Mutating a minibinder against a Metallosphaera PilT domain protein

The binder, a helical chain of 89 residues, covered a patch of helices and adjoining loops on a PilT domain protein from Metallosphaera, where hydrophobic side chains lay among charged ones.

Target sequence: MQKNKYFIDSNIFFYAKIGDRKYGECSKKVIRKIYEGEAEGHVDVLVLLEVANALSKFHMKREEITREITAIISLPINIVDVSKEDIVESSEIDLKPYDALHYYVSRKIDARIISADSDFDKFGRVDPCEIDKI

Starting binder: MDELFKALKASSYLRESFKDPERLKKMIKGTAKFLRRKRKEAKKNGTEDSKDYKKLKKRHLEAIKVLSKIAGVSEEELEEVEEIIYGDD

Structure prediction before any mutation:
Amino acid sequence: MQKNKYFIDSNIFFYAKIGDRKYGECSKKVIRKIYEGEAEGHVDVLVLLEVANALSKFHMKREEITREITAIISLPINIVDVSKEDIVESSEIDLKPYDALHYYVSRKIDARIISADSDFDKFGRVDPCEIDKI
Amino acid sequence: MDELFKALKASSYLRESFKDPERLKKMIKGTAKFLRRKRKEAKKNGTEDSKDYKKLKKRHLEAIKVLSKIAGVSEEELEEVEEIIYGDD
Repeated sequence: MQKNKYFIDSNIFFYAKIGDRKYGECSKKVIRKIYEGEAEGHVDVLVLLEVANALSKFHMKREEITREITAIISLPINIVDVSKEDIVESSEIDLKPYDALHYYVSRKIDARIISADSDFDKFGRVDPCEIDKI
Repeated sequence: MDELFKALKASSYLRESFKDPERLKKMIKGTAKFLRRKRKEAKKNGTEDSKDYKKLKKRHLEAIKVLSKIAGVSEEELEEVEEIIYGDD
């Protein structure tokens, strides 16, 4: 059976970690599907930094942030390197810079973006709470 | 290894799974299939000896070991996992 390819936005990991009231359980399910091999997951290296930054702003201790990042890179998930050329070329996309880079990377690997951020709606966003419908 | 165990146990998205051995077995197989794909990619690209591939392999093999200990998988089940990772197509 052919698995769907997904690019996982940083808010999925963040909402799963903090137990977000709206997206927490849906985000955990997305991560579980990746772990179980039901979906092919991808992130770029900047997603990891975004998660760390968001957890820091949420006042998590440094050691807890390190453990969370360690858990993410231990998932059966593809971690895509980002080049300076990727950053330059993505700057032309009509999204905030980090989102533009993630979208650009997602197109290079033919993956749909899973994100709670509606800014991706014009870019083929998958709602984390609707992952089972796809 | 103690650090990886702490990291996985602290993960909010894995916590409930640690109570369900059948779900853990799916995660072990999922990670094994991921390693199989990465081994084939590294072979195709000539990067089997790269530091990046070796670190990825070590990390995910350790993750399989941690999950297997928690799930209580048998030696026979571990042999099936190794066949997934290293077996021929």

All structures were predicted, and all outcomes were computed from their interfaces rather than measured. Each step mutated the incumbent, the best design so far, and its mutations were carried forward only if it ranked higher. Residues belong to the binder unless marked as the target's.

Step 1 changed A to G at position 7, R to Y at 37 and R to M at 59. A7 had rested on target R67 and T70, R37 near target K3, and R59 on target I73 and S74. The design ranked lower. M59 kept both partners, but G7 and Y37 only grazed the target. Glycine may have cost both packing and helix stability.

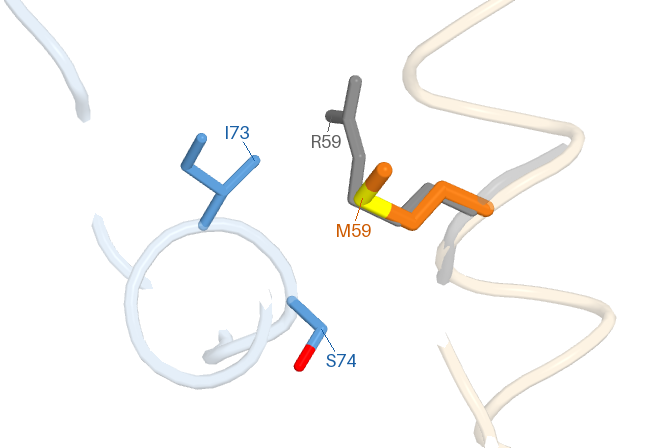
R to M at position 59 beside target I73 and S74, with the old side chain gray, the new one orange and the target's residues blue. Throughout, dashed lines are the polar contacts of just the one model drawn; the discussion ignores those that don't recur across predictions.

Step 2 changed A to Q at position 7, A to W at 10 and Y to D at 13. A7 had touched target R67 and T70, A10 had a backbone hydrogen bond with target K17, and Y13 had lain against target K28 and I31. The predicted effect was negative. Q7 made little contact, W10 reached target F13, I31 and I72, and D13 paired with target R32. These gains apparently could not replace the original contacts.

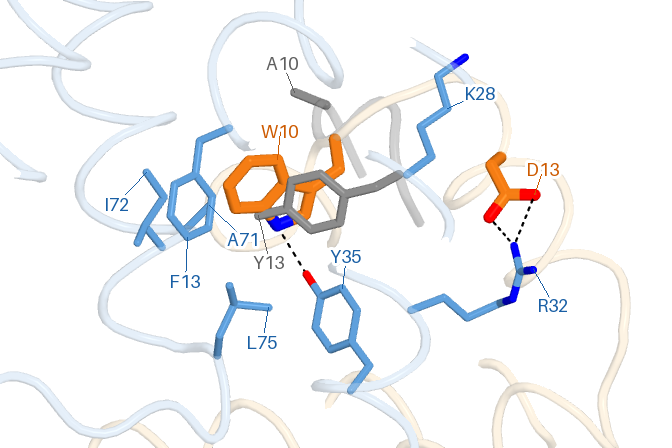
Y to D at position 13 and A to W at 10 near target F13, R32 and I72, with the old binder overlaid on the new pose.

Step 3 changed A to W at position 7, S to D at 12 and Y to N at 13. Alongside the packing of A7 and Y13, S12 had hydrogen-bonded to the backbone of target A16. Binding was predicted to weaken. W7 kept alanine's partners and D12 formed a salt bridge with target K17, but N13 lost target K28. Removing the aromatic ring was a plausible cause.

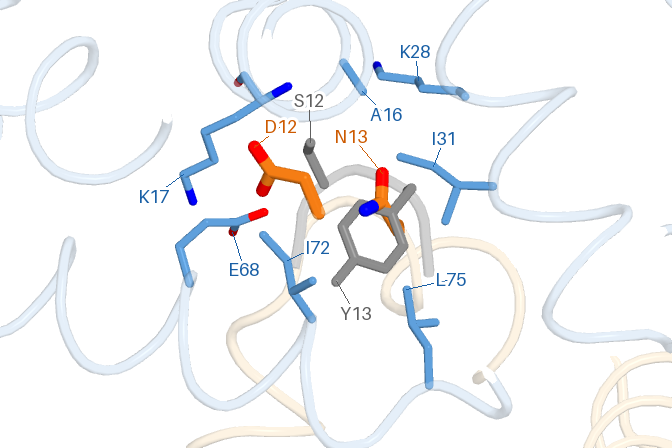
Y to N at position 13 and S to D at 12, near target A16, K17, K28 and I31.

Step 4 changed L to Y at position 4 and R to V at 23. L4 had skimmed target T70 and S74, while R23 had leaned on target R32 and formed a salt bridge with target E36. The pair was expected to hurt. Y4 settled on target T70, but V23 scarcely reached target E36. Losing the bridge may have outweighed relief from the neighbouring positive charge.

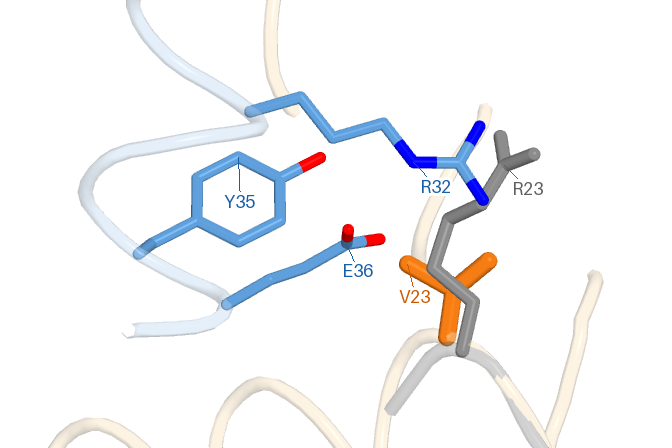
R to V at position 23, with target R32, Y35 and E36.

Step 5 changed A to Y at position 10, R to Y at 23 and T to M at 31. A10 had bonded to target K17, R23 had paired with target E36, and T31 had brushed target Y35 and P76. This version ranked lower. Y23 hydrogen-bonded to target E36 and M31 met target P76, but positions 10 and 12 lost their hydrogen bonds, perhaps because the bulky Y10 displaced that segment.

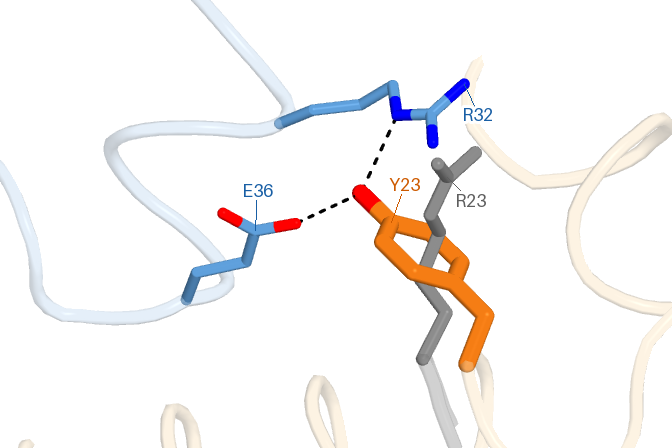
R to Y at position 23, beside target R32 and E36.

Step 6 changed L to Y at position 14 and F to R at 34. L14 had contacted target Y35, and F34 had covered target P76, I77 and N78. The design ranked far lower. It could not be placed reliably on the target, so its contacts were unknown. Putting a charge on a largely nonpolar patch was one possible cause.

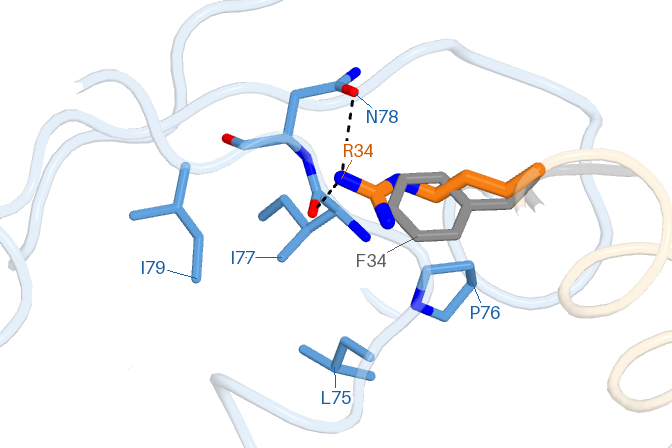
F to R at position 34, with target P76, I77 and N78.

Step 7 changed A to N at position 7, K to V at 38 and L to K at 67. A7 had touched target R67 and T70, K38 had hydrogen-bonded to target N78, and L67 had met target Y35. Predicted binding was weaker. Of these contacts, only that with target T70 stayed firm. A new salt bridge from R37 to target E40 seemingly could not compensate.

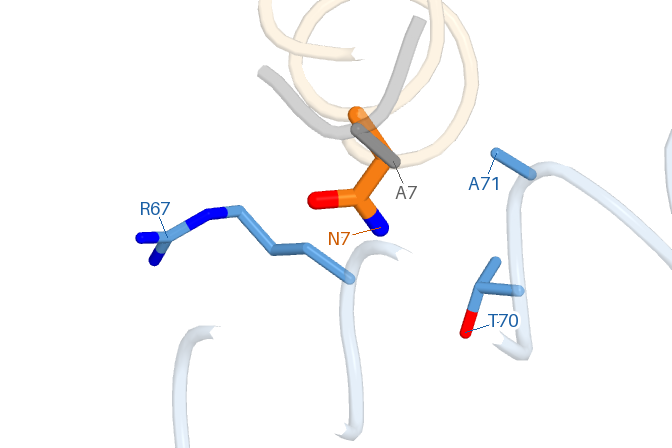
A to N at position 7, near target R67, T70 and A71.

Step 8 changed S to A at position 11, a loop residue lightly touching target A71. The design ranked higher and became the incumbent. A11 only brushed target E68 and A71, but E3 gained a salt bridge with target R67 and Y13 reached target L75. The small nonpolar side chain may have helped its neighbours settle.

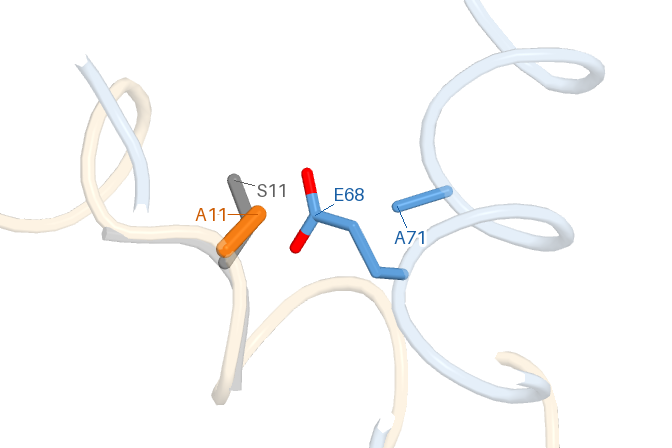
S to A at position 11, beside target E68 and A71.

Step 9 changed A to S at position 10, S to P at 17 and A to V at 63. A10 and S17 had hydrogen-bonded to target K17 and Y35 respectively, and A63 had grazed target S74. The result was predicted to bind more tightly, so all three were kept. S10 retained the backbone bond, P17 lay against target Y35, and V63 pressed on target S74, to which R59 now hydrogen-bonded. Closer packing plausibly outweighed contacts lost by R23 and H60.

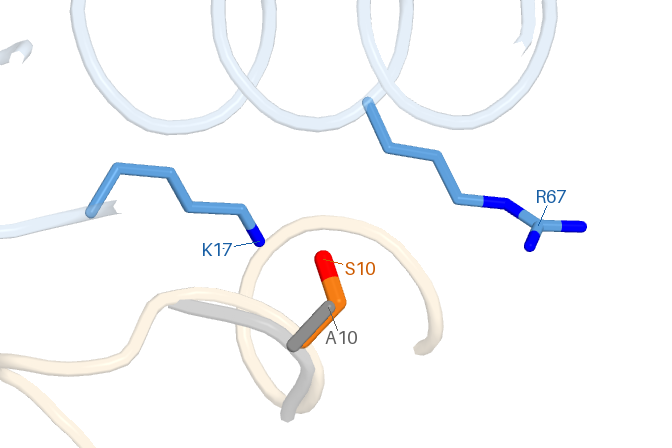
A to S at position 10, with target K17 and R67.

Step 10 changed A to T at position 11 and R to V at 59. A11 had skimmed target E68 and A71, while R59 had lain along target I73 and S74, bonding to the latter. The predicted effect was strongly negative. T11 hydrogen-bonded to target E68, but V59 hardly reached target S74. Valine was probably too short, though crowding at position 11 could also have contributed.

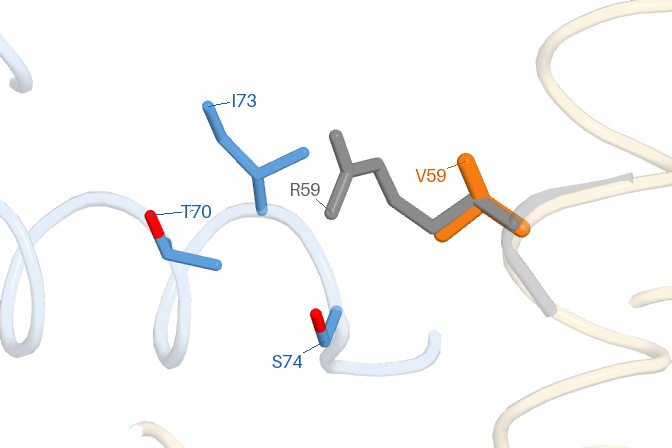
R to V at position 59, near target T70, I73 and S74.

Step 11 changed only F to M at position 34, where the ring had spanned target P76, I77 and N78. The mutation was expected to hurt. Methionine held the first two but lost target N78, suggesting that a broad, rigid ring covered this stretch better than a flexible chain.

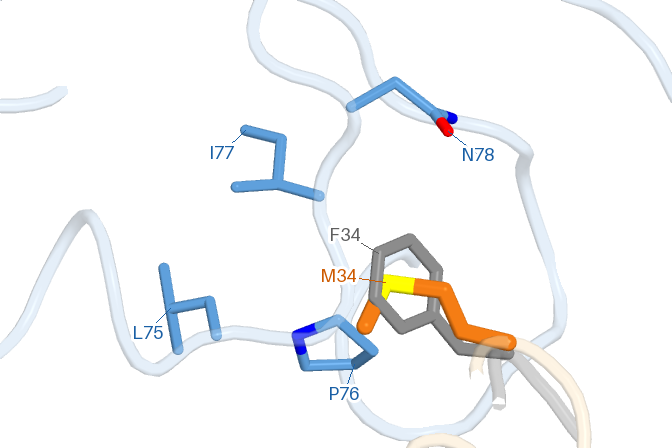
F to M at position 34, beside target P76, I77 and N78.

Step 12 changed Y to F at position 13, R to A at 23 and F to H at 34. Y13 by then hydrogen-bonded to target E68, R23 paired with target E36, and F34 spanned target P76 to N78. The design ranked lower. F13 stayed packed but lacked the hydroxyl for that bond, A23 lost contact, and H34 missed target N78. Any of these losses could have mattered.

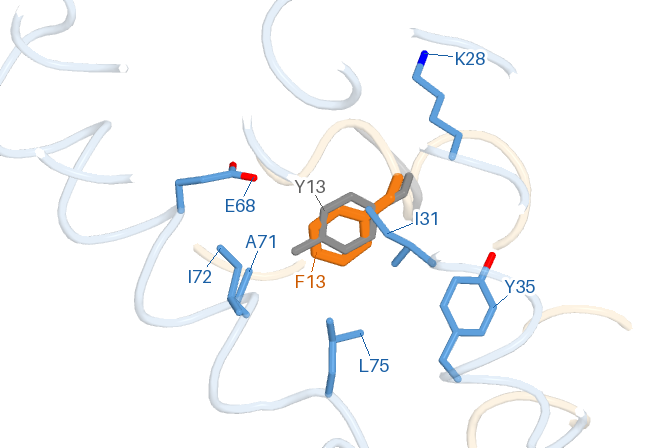
Y to F at position 13, among target I31, Y35, E68 and L75.

Step 13 changed G to A at position 30 and V to I at 66. G30 had lightly touched target Y35, E36, G37 and P76, whereas V66 had no lasting contact. The predicted effect was positive, giving a new incumbent. A30 rested on target E36, and R59 and H60 gained bonds to the backbone of target I73, though R59 lost its bond to target S74. Alanine may have filled a gap and steadied its helix, but I66, still off the interface, could have helped indirectly.

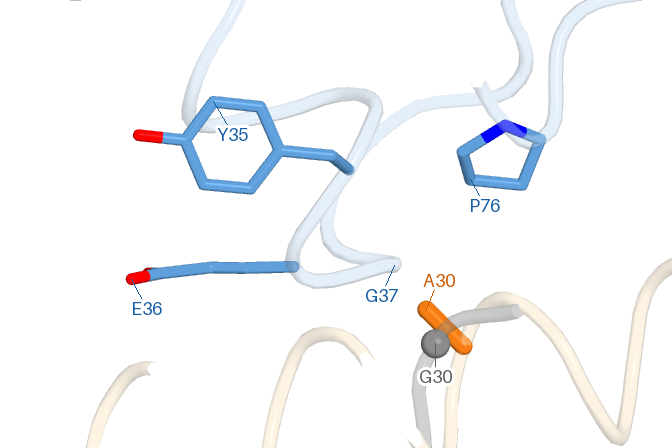
G to A at position 30, with target Y35, E36, G37 and P76.

Step 14 changed P to Y at position 17 and K to L at 26, which had rested on target Y35 and E36 respectively. The variant was predicted to bind more weakly. Both contacts survived and Y17 added a hydrogen bond to target E36, so the contacts did not explain the decline.

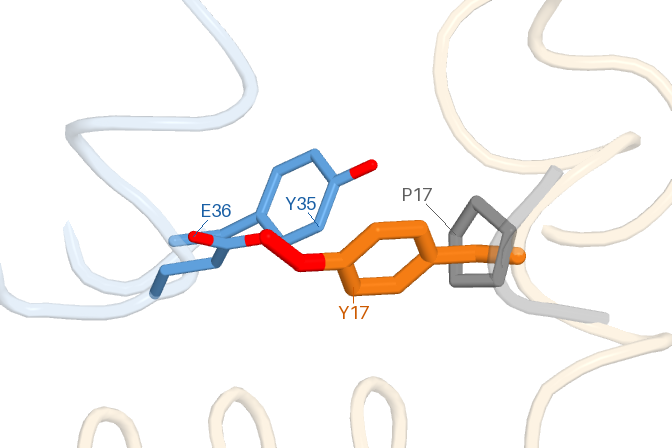
P to Y at position 17, beside target Y35 and E36.

Step 15 changed S to D at position 12, E to D at 62 and E to K at 82. Only S12 had a steady partner, the backbone of target A16. The ranking was about the same. D12 made only glancing contacts and the others stayed clear, suggesting that the serine's hydrogen bond was dispensable.

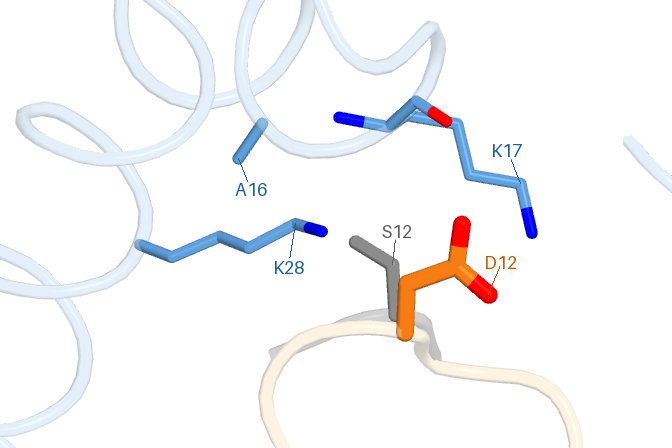
S to D at position 12, near target A16, K17 and K28.

Step 16 changed K to G at position 69 and E to K at 80, neither in regular contact with the target. The predicted effect was roughly neutral, presumably because the replacements also lay outside the interface.

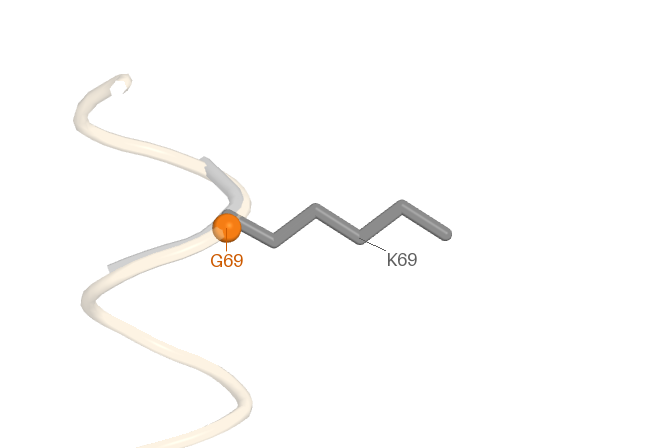
K to G at position 69, with no target residue near enough to draw.

Step 17 changed T to I at position 31 and V to L at 63. T31 had grazed target P76, and V63 had sat against target S74. Binding was predicted to be much weaker. Both replacements packed against those partners, but Y13 lost its packing with target Y35 and L75, and E3 its salt bridge. The extra bulk may have shifted the binder.

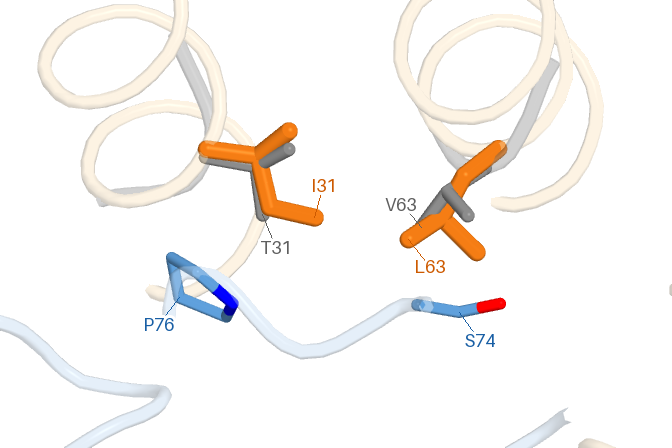
V to L at position 63 and T to I at 31, beside target S74 and P76.

Step 18 changed T to F at position 31 and H to T at 60. T31 had brushed target P76, while H60 had hydrogen-bonded to the backbone of target I73, S74 and L75. The design ranked lower. F31 met target L75 and P76, and K26 gained salt bridges, but T60 lost contact and F34 slipped off target N78. The missing backbone bonds were a likely cost.

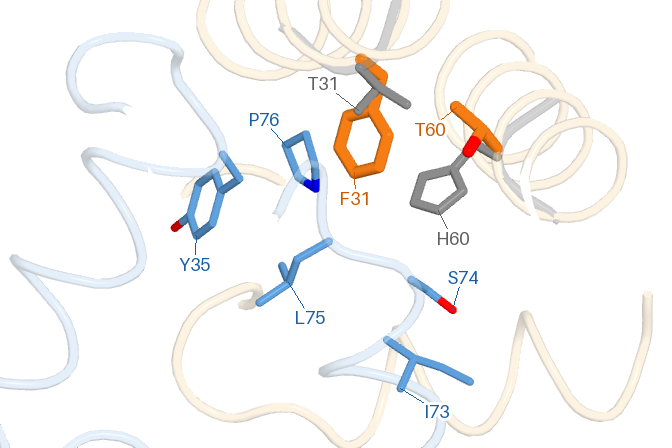
H to T at position 60 and T to F at 31, near target I73, S74, L75 and P76.

Step 19 changed K to P at position 51, which had no stable target partner. Predicted binding was essentially unchanged. P51 had none either, which probably explained the tolerance.

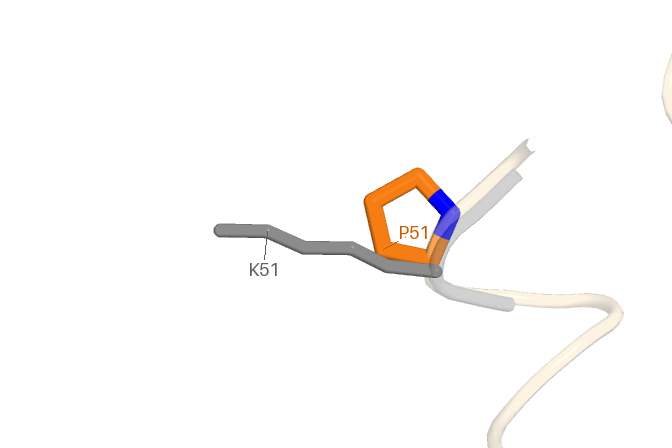
K to P at position 51, with no target residue within drawing range.

The best design came from step 13 and ranked far above the start, with a confidently predicted interface. It carried S10, A11, P17, A30, V63 and I66.

Final binder: MDELFKALKSASYLREPFKDPERLKKMIKATAKFLRRKRKEAKKNGTEDSKDYKKLKKRHLEVIKILSKIAGVSEEELEEVEEIIYGDD

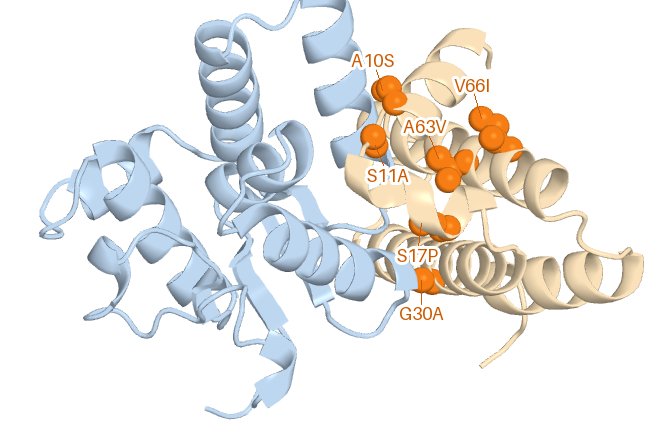
The final complex, with the target pale blue, the binder pale orange and side chains that differ from the start as orange spheres.

The predictions favored a tyrosine at position 13, packing among target I31, Y35 and L75 while bonding to target E68, and a phenylalanine at 34 across target P76 to N78. They also favored polar residues with reach: R23 for target E36, and R59 and H60 for the backbone around target I73. Around these, compact side chains fared best, namely alanine at 7, 11 and 30, serine at 10, proline at 17 and valine at 63. Among these positions only 11 and 34 were mutated alone, so the other preferences remained tentative. The changes to avoid were removing the aromatic rings, shortening the polar anchors, and adding bulk at 10 or 31 or beyond valine at 63, even where that created new contacts.